# Shaping a minibinder for a nuclear transport factor 2 family protein

The target, a nuclear transport factor 2 family protein from Mycolicibacterium goodii: MTIEQSKTAAVEANRVDQLLAKREIHDVMLAYLRGADRLDADLIEFAYHPDAVDDHGGYEFRGRGIGKALVPLLRDLFTSTFHFLGNHHIELDGTVAYSEAYVLGYYTAVDDKGDYLLIRALRYIDEFSLHDGRWKIARRRIIREWDRIDRNQERPEDRPYQVAKRNRHDISYERGVSS

The starting minibinder, 70 residues long: NSEGIKEVTFPMKLDPDDPDEPDLDLRANPNTPPETLALLEKLIELAGGEPKQPTPEEMELIKAIVKPYF

This is the structural model for those sequences.
Amino acid sequence: MTIEQSKTAAVEANRVDQLLAKREIHDVMLAYLRGADRLDADLIEFAYHPDAVDDHGGYEFRGRGIGKALVPLLRDLFTSTFHFLGNHHIELDGTVAYSEAYVLGYYTAVDDKGDYLLIRALRYIDEFSLHDGRWKIARRRIIREWDRIDRNQERPEDRPYQVAKRNRHDISYERGVSS
Amino acid sequence: NSEGIKEVTFPMKLDPDDPDEPDLDLRANPNTPPETLALLEKLIELAGGEPKQPTPEEMELIKAIVKPYF
């Protein structure tokens, strides 16, 4: 192997490592968002470093159990949640990574005025770190770009669709059976 | 981020079968508005300051604290 071939192989290996790290960070974001939407505390806990700080602007959680705390809050405050992950910028710096994720959140809820739809445009500004060889959220700061409440909700006639569940009985947890 | 931070913290014990450290802190940060800070201070006064599983009354305060920021 020549010096030139050895340098090329090292550059390619570094690019593959960066791709795998960015994919893992993206999957951690997806685990958090799925955990929020399915009320799956284990998926949320999986996403966070055990000493993580989760800053929502007016308050923050710090430590273990963020998923155990968020699930009852999400269940009680909203009748459904739907988070869509869009643009995802990731910058790697050794064992730390900086992530900016655009998230559209759609929340249905009920208050003393009746049913409503809350729509939020959010950016999740995350610092990731390696913990036991895995990328985890170490610090989260959530930016609210804008939101709105829509109370005039006309619904289409019911149709026989699969029913979404906010627990592990949702069909997205089903796996095929060999036959 | 350390300078000027007011630390008002409610330590929660979310798994009563785990005898170790508190599971999770709910706390103020430098951006916490006065009304949210007042609710958090009221929560801490009601709870007594020791790590514990929140009571239903304490959960209502926690929901009021977090609801504006979800």
């Amino acid at each position: 192997m020549t010096i030139e071939q050895s340098k090329t192989a090292a550059v390619e290996a570094n690019r593959v490592d960066q791709l795998l790290a960015k994919r893992e960070i993206h999957d951690v974001m997806l685990a958090y968002l799925r955990g929020a939407d399915r009320l799956d505390a284990d998926l949320i806990e999986f996403a966070y470093h055990p000493d993580a700080v989760d800053d929502h602007g007016g308050y923050e959680f710090r430590g273990r159990g963020i998923g155990k705390a968020l699930v009852p809050l999400l269940r009680d405050l909203f009748t459904s949640t739907f988070h869509f992950l869009g643009n995802h910028h990731i910058e790697l710096d050794g064992t730390v990574a900086y992530s900016e994720a655009y998230v559209l959140g759609y929340y249905t809820a009920v208050d003393d005025k009746g049913d409503y739809l809350l729509i939020r445009a959010l950016r999740y500004i995350d610092e990731f770190s390696l913990h036991d060889g895995r990328w985890k959220i170490a610090r989260r700061r959530i930016i609210r770009e804008w939101d709105r409440i829509d109370r005039n909700q006309e619904r289409p006639e019911d149709r026989p669709y699969q029913v979404a569940k906010r627990n592990r009985h949702d069909i997205s947890y089903e796996r095929g059976v060999s036959s | 981020n350390s300078e000027g931070i007011k630390e008002v913290t409610f330590p929660m014990k979310l798994d009563p079968d785990d005898p170790d450290e508190p599971d999770l802190d709910l706390r103020a940060n430098p951006n916490t508005p006065p009304e949210t800070l007042a609710l958090l201070e009221k929560l801490i006064e009601l709870a007594g300051g020791e790590p514990k599983q929140p009571t239903p009354e304490e959960m209502e305060l926690i929901k009021a604290i977090v609801k504006p920021y979800f």

The binder's second strand pairs with the backbone of target Glu60 and Arg62, placing side chains against target Tyr59 and Phe61. Its second helix and tail cover a hydrophobic patch around target Leu73, Leu74 and Leu77. All structures and binding effects here are computed, not measured.

Each candidate adds substitutions to the best design so far, called the template.

## The paired strand and the tail

Does D23L+R27M+T36I damage the interface? Yes, predicted binding suffers badly. In the template, binder Arg27 forms a salt bridge with target Glu60, which methionine cannot make. The candidate cannot be placed reliably on the target, however, so the cause is uncertain.

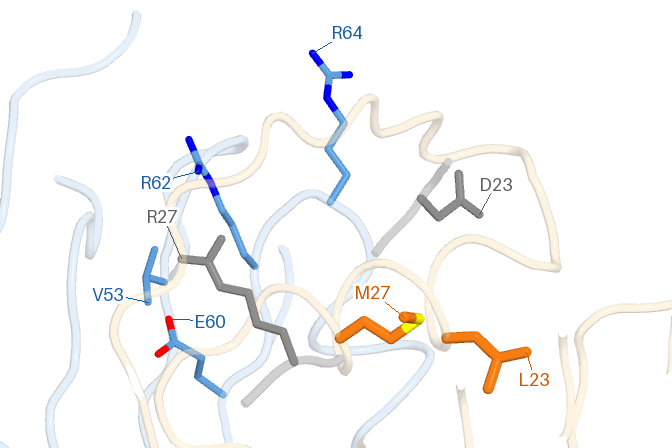
R27M and D23L, overlaid on the template's pose near target Glu60, Arg62 and Arg64, with old side chains gray, new ones orange and target residues blue. Here and below, any dashes link polar atoms that lie close in one sampled model; some don't hold up in repeat predictions, and the text doesn't count them.

Would you expect N29T+F70L to help the binder engage? Yes, it should help, and this becomes the template. Binder Thr29 trades asparagine's hydrogen bonds to target Asp55 and Glu60 for one to the Gly57 backbone, and rests against target Tyr59. Binder Leu70 touches less than phenylalanine did but keeps target Leu73 and Leu74. Either substitution could supply the gain.

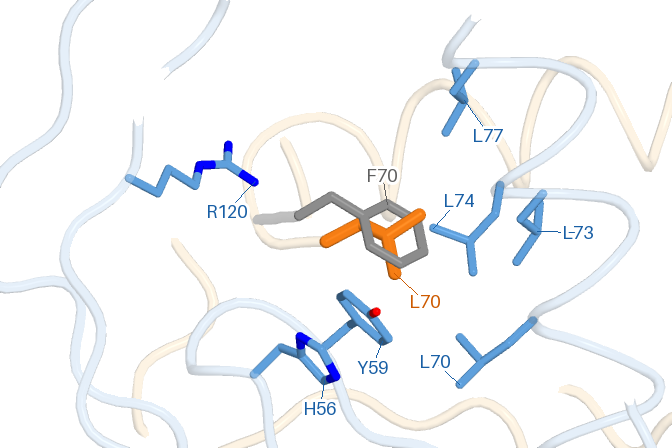
F70L beside target His56, Leu73, Leu74 and Leu77.

Does the binder bind better with P11K+L14V+D25E? Yes, it is predicted to, and all three carry forward. Binder Val14 keeps target Gly65 and Lys68 but releases Ala69, while neighboring binder Asp15 now meets that lysine. Binder Glu25 preserves the strand pairing, and Lys11 makes no lasting contact. The contacts offer no clear explanation.

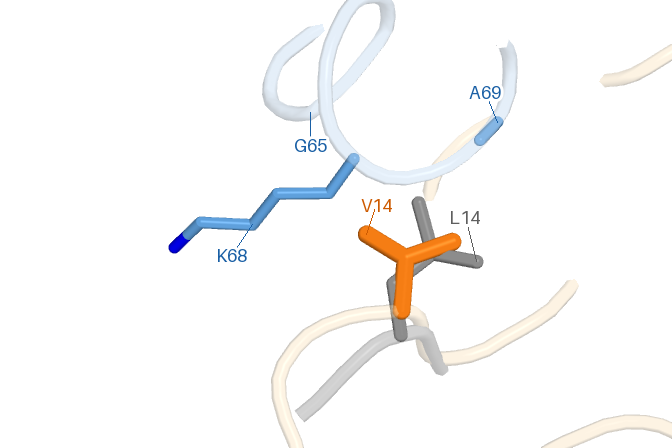
L14V beside target Gly65, Lys68 and Ala69.

Does binding go down after R27H+Y69R+L70F? Yes, predicted binding falls sharply, and no reliable complex emerges. Losing binder Arg27's salt bridge to target Glu60, or binder Tyr69's ring against target His56 and Tyr59, might contribute.

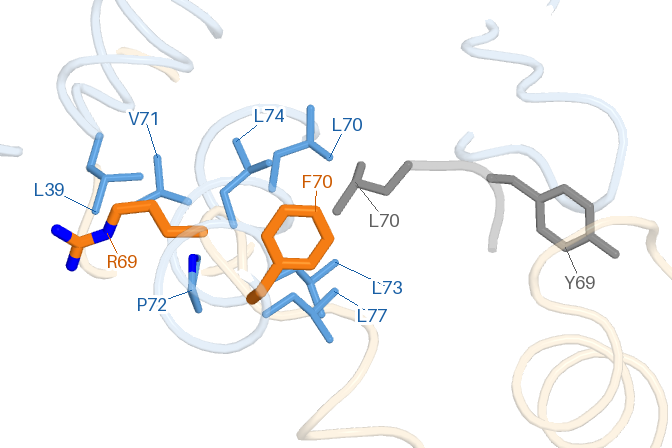
L70F and Y69R, overlaid on the template's pose near target Leu70, Leu73, Leu74 and Leu77.

## The helix and the loops beside the strand

Which way does affinity move with P22L+K63Y? Steeply downward, in the prediction. Binder Tyr63 replaces lysine's salt bridge to target Asp76 with a hydrogen bond, and binder Leu22 settles against target Arg64. Binder Met12 and Ile62 lose target Phe61 and Leu73, respectively, so both charge pairing and packing may suffer.

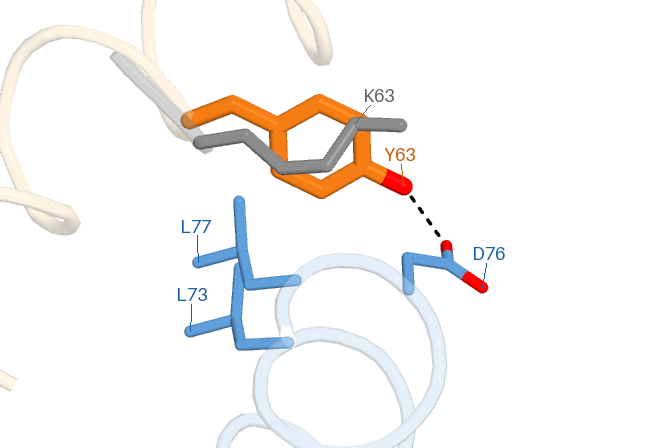
K63Y beside target Leu73, Asp76 and Leu77.

Does T9V+D23P+A28P+K52H harm the interface? No, it likely benefits binding, and becomes the template. These positions touch the target little or not at all, before or after. Binder Glu21 gains target Arg64, while binder Arg27 loses its salt bridge. Prolines restrict the backbone and may steady the loops flanking the strand, though the contacts cannot establish that.

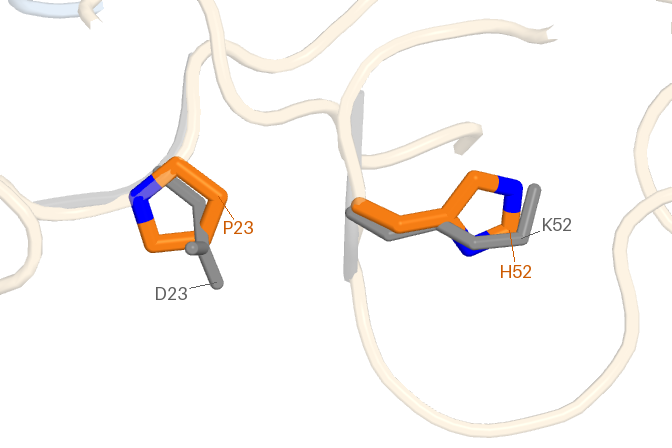
D23P and K52H, with no target residue close enough to draw.

Should E25K+R27K+Y69F help engagement? No, it is expected to hinder it greatly. Backbone hydrogen bonds survive, and binder Phe69 keeps tyrosine's partners. However, binder Lys27 lacks arginine's contact with target Arg62, and binder Met12 shifts off target Phe61. Making binder position 25 positive near target Arg62 may also cost something.

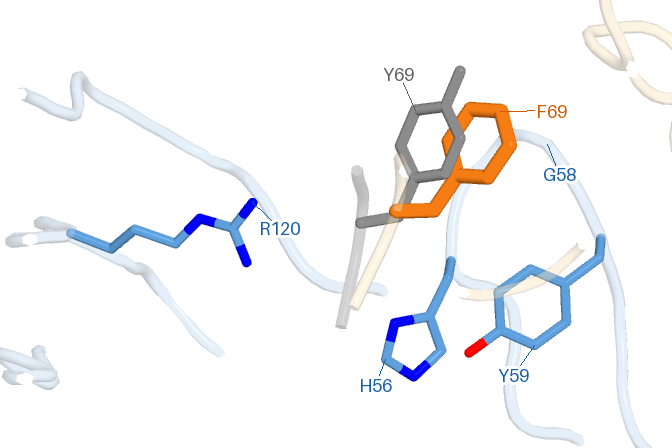
Y69F beside target His56, Gly58, Tyr59 and Arg120.

Is binding better with L24S+R27L? No, it is predicted to be far worse. Binder Leu24 lies across target Phe61, Gly63, Gly65 and Ile66, whereas small, polar serine reaches only Phe61. Binder Leu26 also loses that ring. Binder Leu27 retains arginine's packing partners, making lost hydrophobic cover a plausible cause.

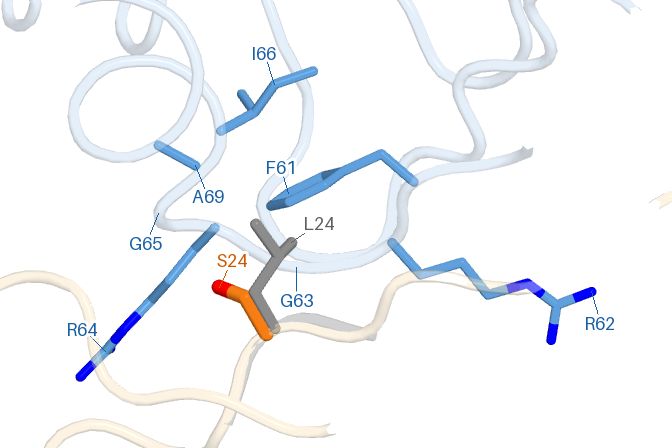
L24S beside target Phe61, Gly63, Gly65 and Ile66.

Does binding drop with D17A+E25K+R27K+T29S? Yes, modelled binding drops. Binder Ser29 keeps the hydrogen bond to target Gly57 but, lacking threonine's methyl group, leaves target Tyr59 and Glu60. The new lysines preserve strand pairing but may suit target Arg62 poorly. Binder position 17 stays out of contact.

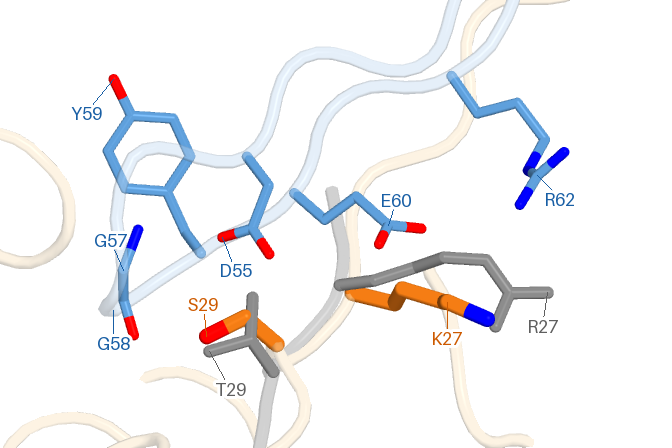
T29S and R27K near target Gly57, Tyr59, Glu60 and Arg62.

## The Lys68 edge of the target and its leucine patch

Where does affinity go with D15E+T32M+Y69L? Downward, by prediction. Binder Asp15 has a salt bridge to target Lys68, which the longer glutamate only grazes. Binder Met32 gains target Tyr59 but gives up threonine's hydrogen bond to the Gly58 backbone, while binder Leu69 keeps tyrosine's partners. The polar losses may outweigh the added contacts.

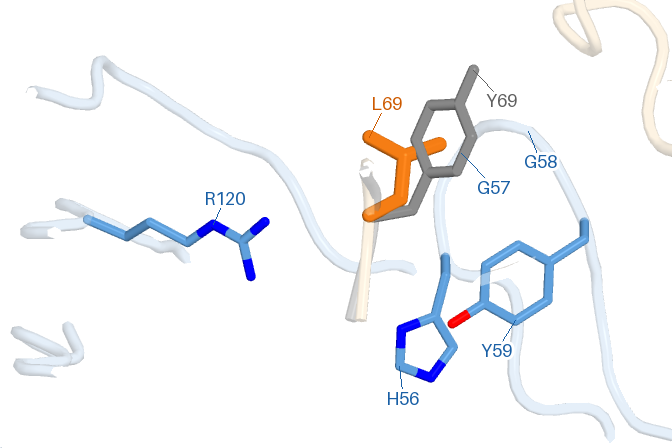
Y69L beside target His56, Gly57, Gly58 and Tyr59.

Does D15N+E25K+L70F weaken the interface? Yes, binding likely suffers. Binder Phe70 spreads further than leucine, reaching target Leu70, Leu77 and Phe78, but neutral binder Asn15 loses the salt bridge to target Lys68. With binder Lys25, that may leave a poorer charge match to this basic stretch of the target.

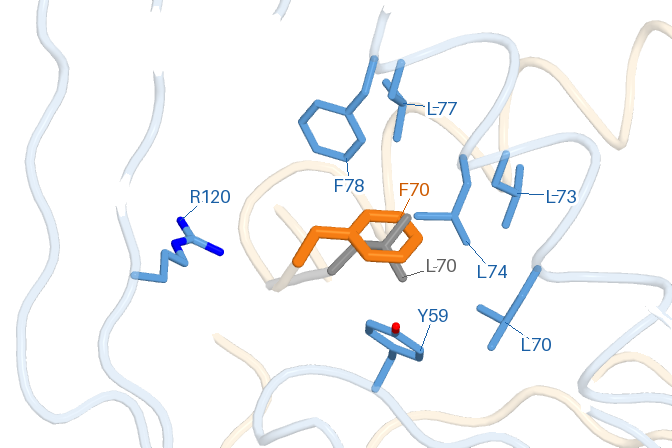
L70F among target Leu70, Leu73, Leu74, Leu77 and Phe78.

Would V14R+L24K help the binder engage? No, it should hinder engagement severely. Binder Lys24 abandons leucine's contacts with target Phe61 and Ile66. Binder Arg14 bonds to the backbone of target Lys68, but binder Asp15 loses that residue. Positive charges seem ill suited to a hydrophobic spot with basic neighbors.

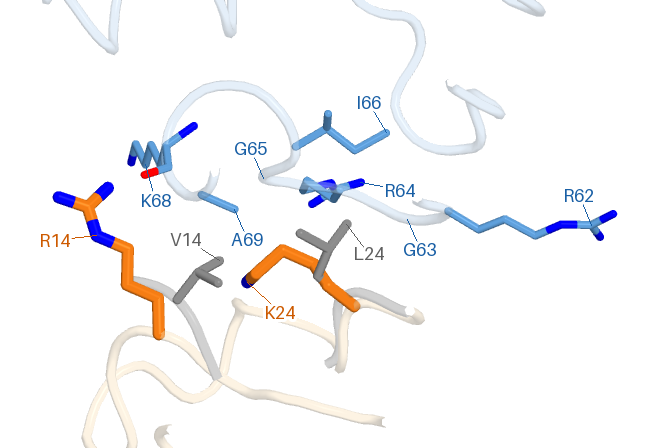
L24K and V14R near target Gly65, Ile66, Lys68 and Ala69.

Does the binder hold on better with V66I+L70I? No, predicted binding is about the same, so the template stays. Binder Ile66 adds target Leu77, and binder Ile70 exchanges target Leu73 for Leu70, Leu77 and Phe78. This patch appears to tolerate different branched aliphatic shapes.

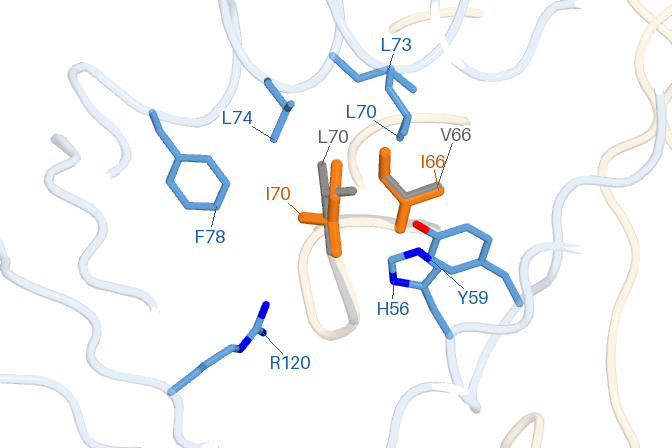
L70I and V66I near target Tyr59, Leu73, Leu74 and Phe78.

Does binding decline after E25D+L70H? Yes, computed binding declines. Binder Asp25 keeps the strand pairing. Binder His70 gains a hydrogen bond to target Tyr59 but leaves target Leu73 and Leu74, and binder Tyr69 loses target His56. A polar ring may seat the tail less well.

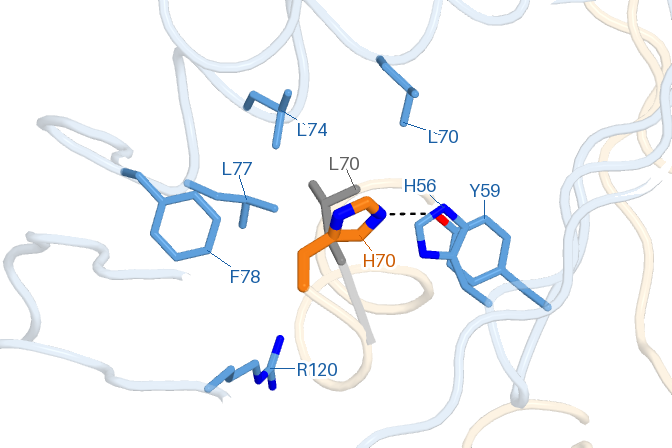
L70H beside target His56, Tyr59, Leu77 and Phe78.

## Both strands and the helix face

Which direction does affinity take with E7S+V9T+K11P? Predicted affinity moves down. None of these binder positions holds the target before or after, although two revert earlier substitutions. Binder Arg27 regains its salt bridge, but binder Asp15 loses its own and Met12 leaves target Phe61. Any effect is presumably indirect.

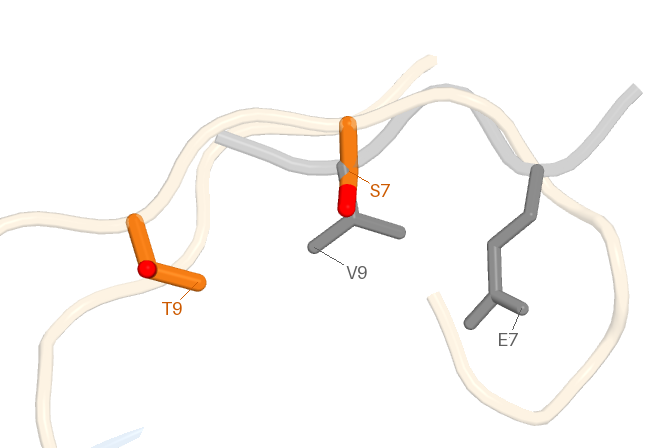
E7S and V9T, with the old binder overlaid on the new pose and no target residue close enough to draw.

Is M12W+K63R+K67I damaging? No, binding likely holds, and the template is unchanged. Binder Trp12 extends beyond target Phe61 to Ala69 and Leu73. Binder Arg63 preserves the salt bridge to target Asp76, and binder Ile67 still meets target Leu77. Keeping those roles may explain the tolerance.

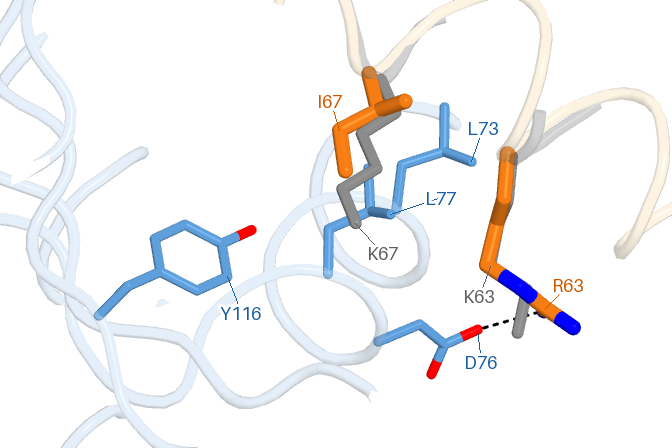
K63R and K67I near target Leu73, Asp76, Leu77 and Tyr116.

Would you expect V14S+E25D+R27H to aid engagement? No, it should hinder it greatly. Binder Ser14 loses valine's contact with target Gly65, and binder Glu21 leaves target Arg64, while binder Asp25 and His27 maintain the strand pairing. These modest changes do not explain so large a fall.

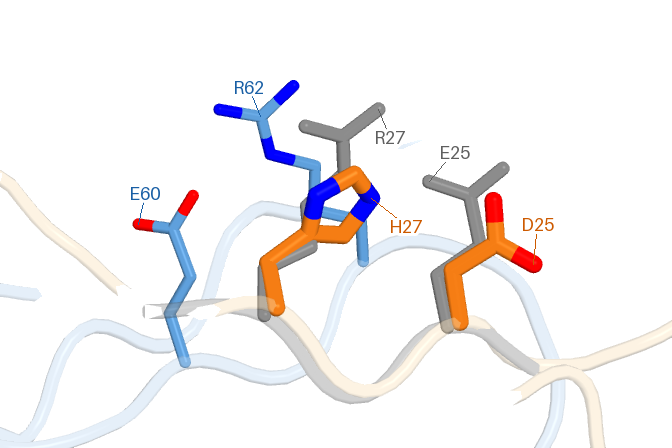
R27H and E25D beside target Glu60 and Arg62.

## What the interface asks of a binder

The best design combines N29T+F70L, P11K+L14V+D25E and T9V+D23P+A28P+K52H. It has a confidently modelled interface and is predicted to bind far better than the start.

Its sequence: NSEGIKEVVFKMKVDPDDPDEPPLELRPTPNTPPETLALLEKLIELAGGEPHQPTPEEMELIKAIVKPYL

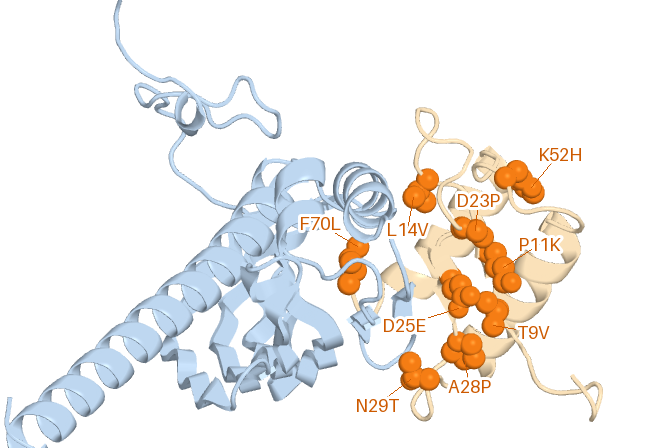
The final complex, with the target pale blue, the binder pale orange and side chains that differ from the start as orange spheres.

The predictions favor a strand paired with target Glu60 and Arg62, with hydrophobic binder Leu24 and Leu26 covering target Phe61. They favor keeping binder Arg27: every candidate replacing it fares worse, though none changes it alone. Binder Thr29 and Thr32 supply hydrogen bonds to the backbone of target Gly57 and Gly58.

On the target's leucine patch, the predictions favor aliphatic side chains at binder positions 66 and 70, with binder Tyr69 against target His56 and the tail backbone bonded to target Arg120. At the edges, they favor binder Asp15 facing target Lys68, and lysine or arginine at binder position 63 facing target Asp76.

Substitutions to avoid, judging from these combined changes, include polar residues at binder positions 14, 24 and 70, and lysine at 25. Extra contacts from a bulkier side chain do not reliably improve predicted binding.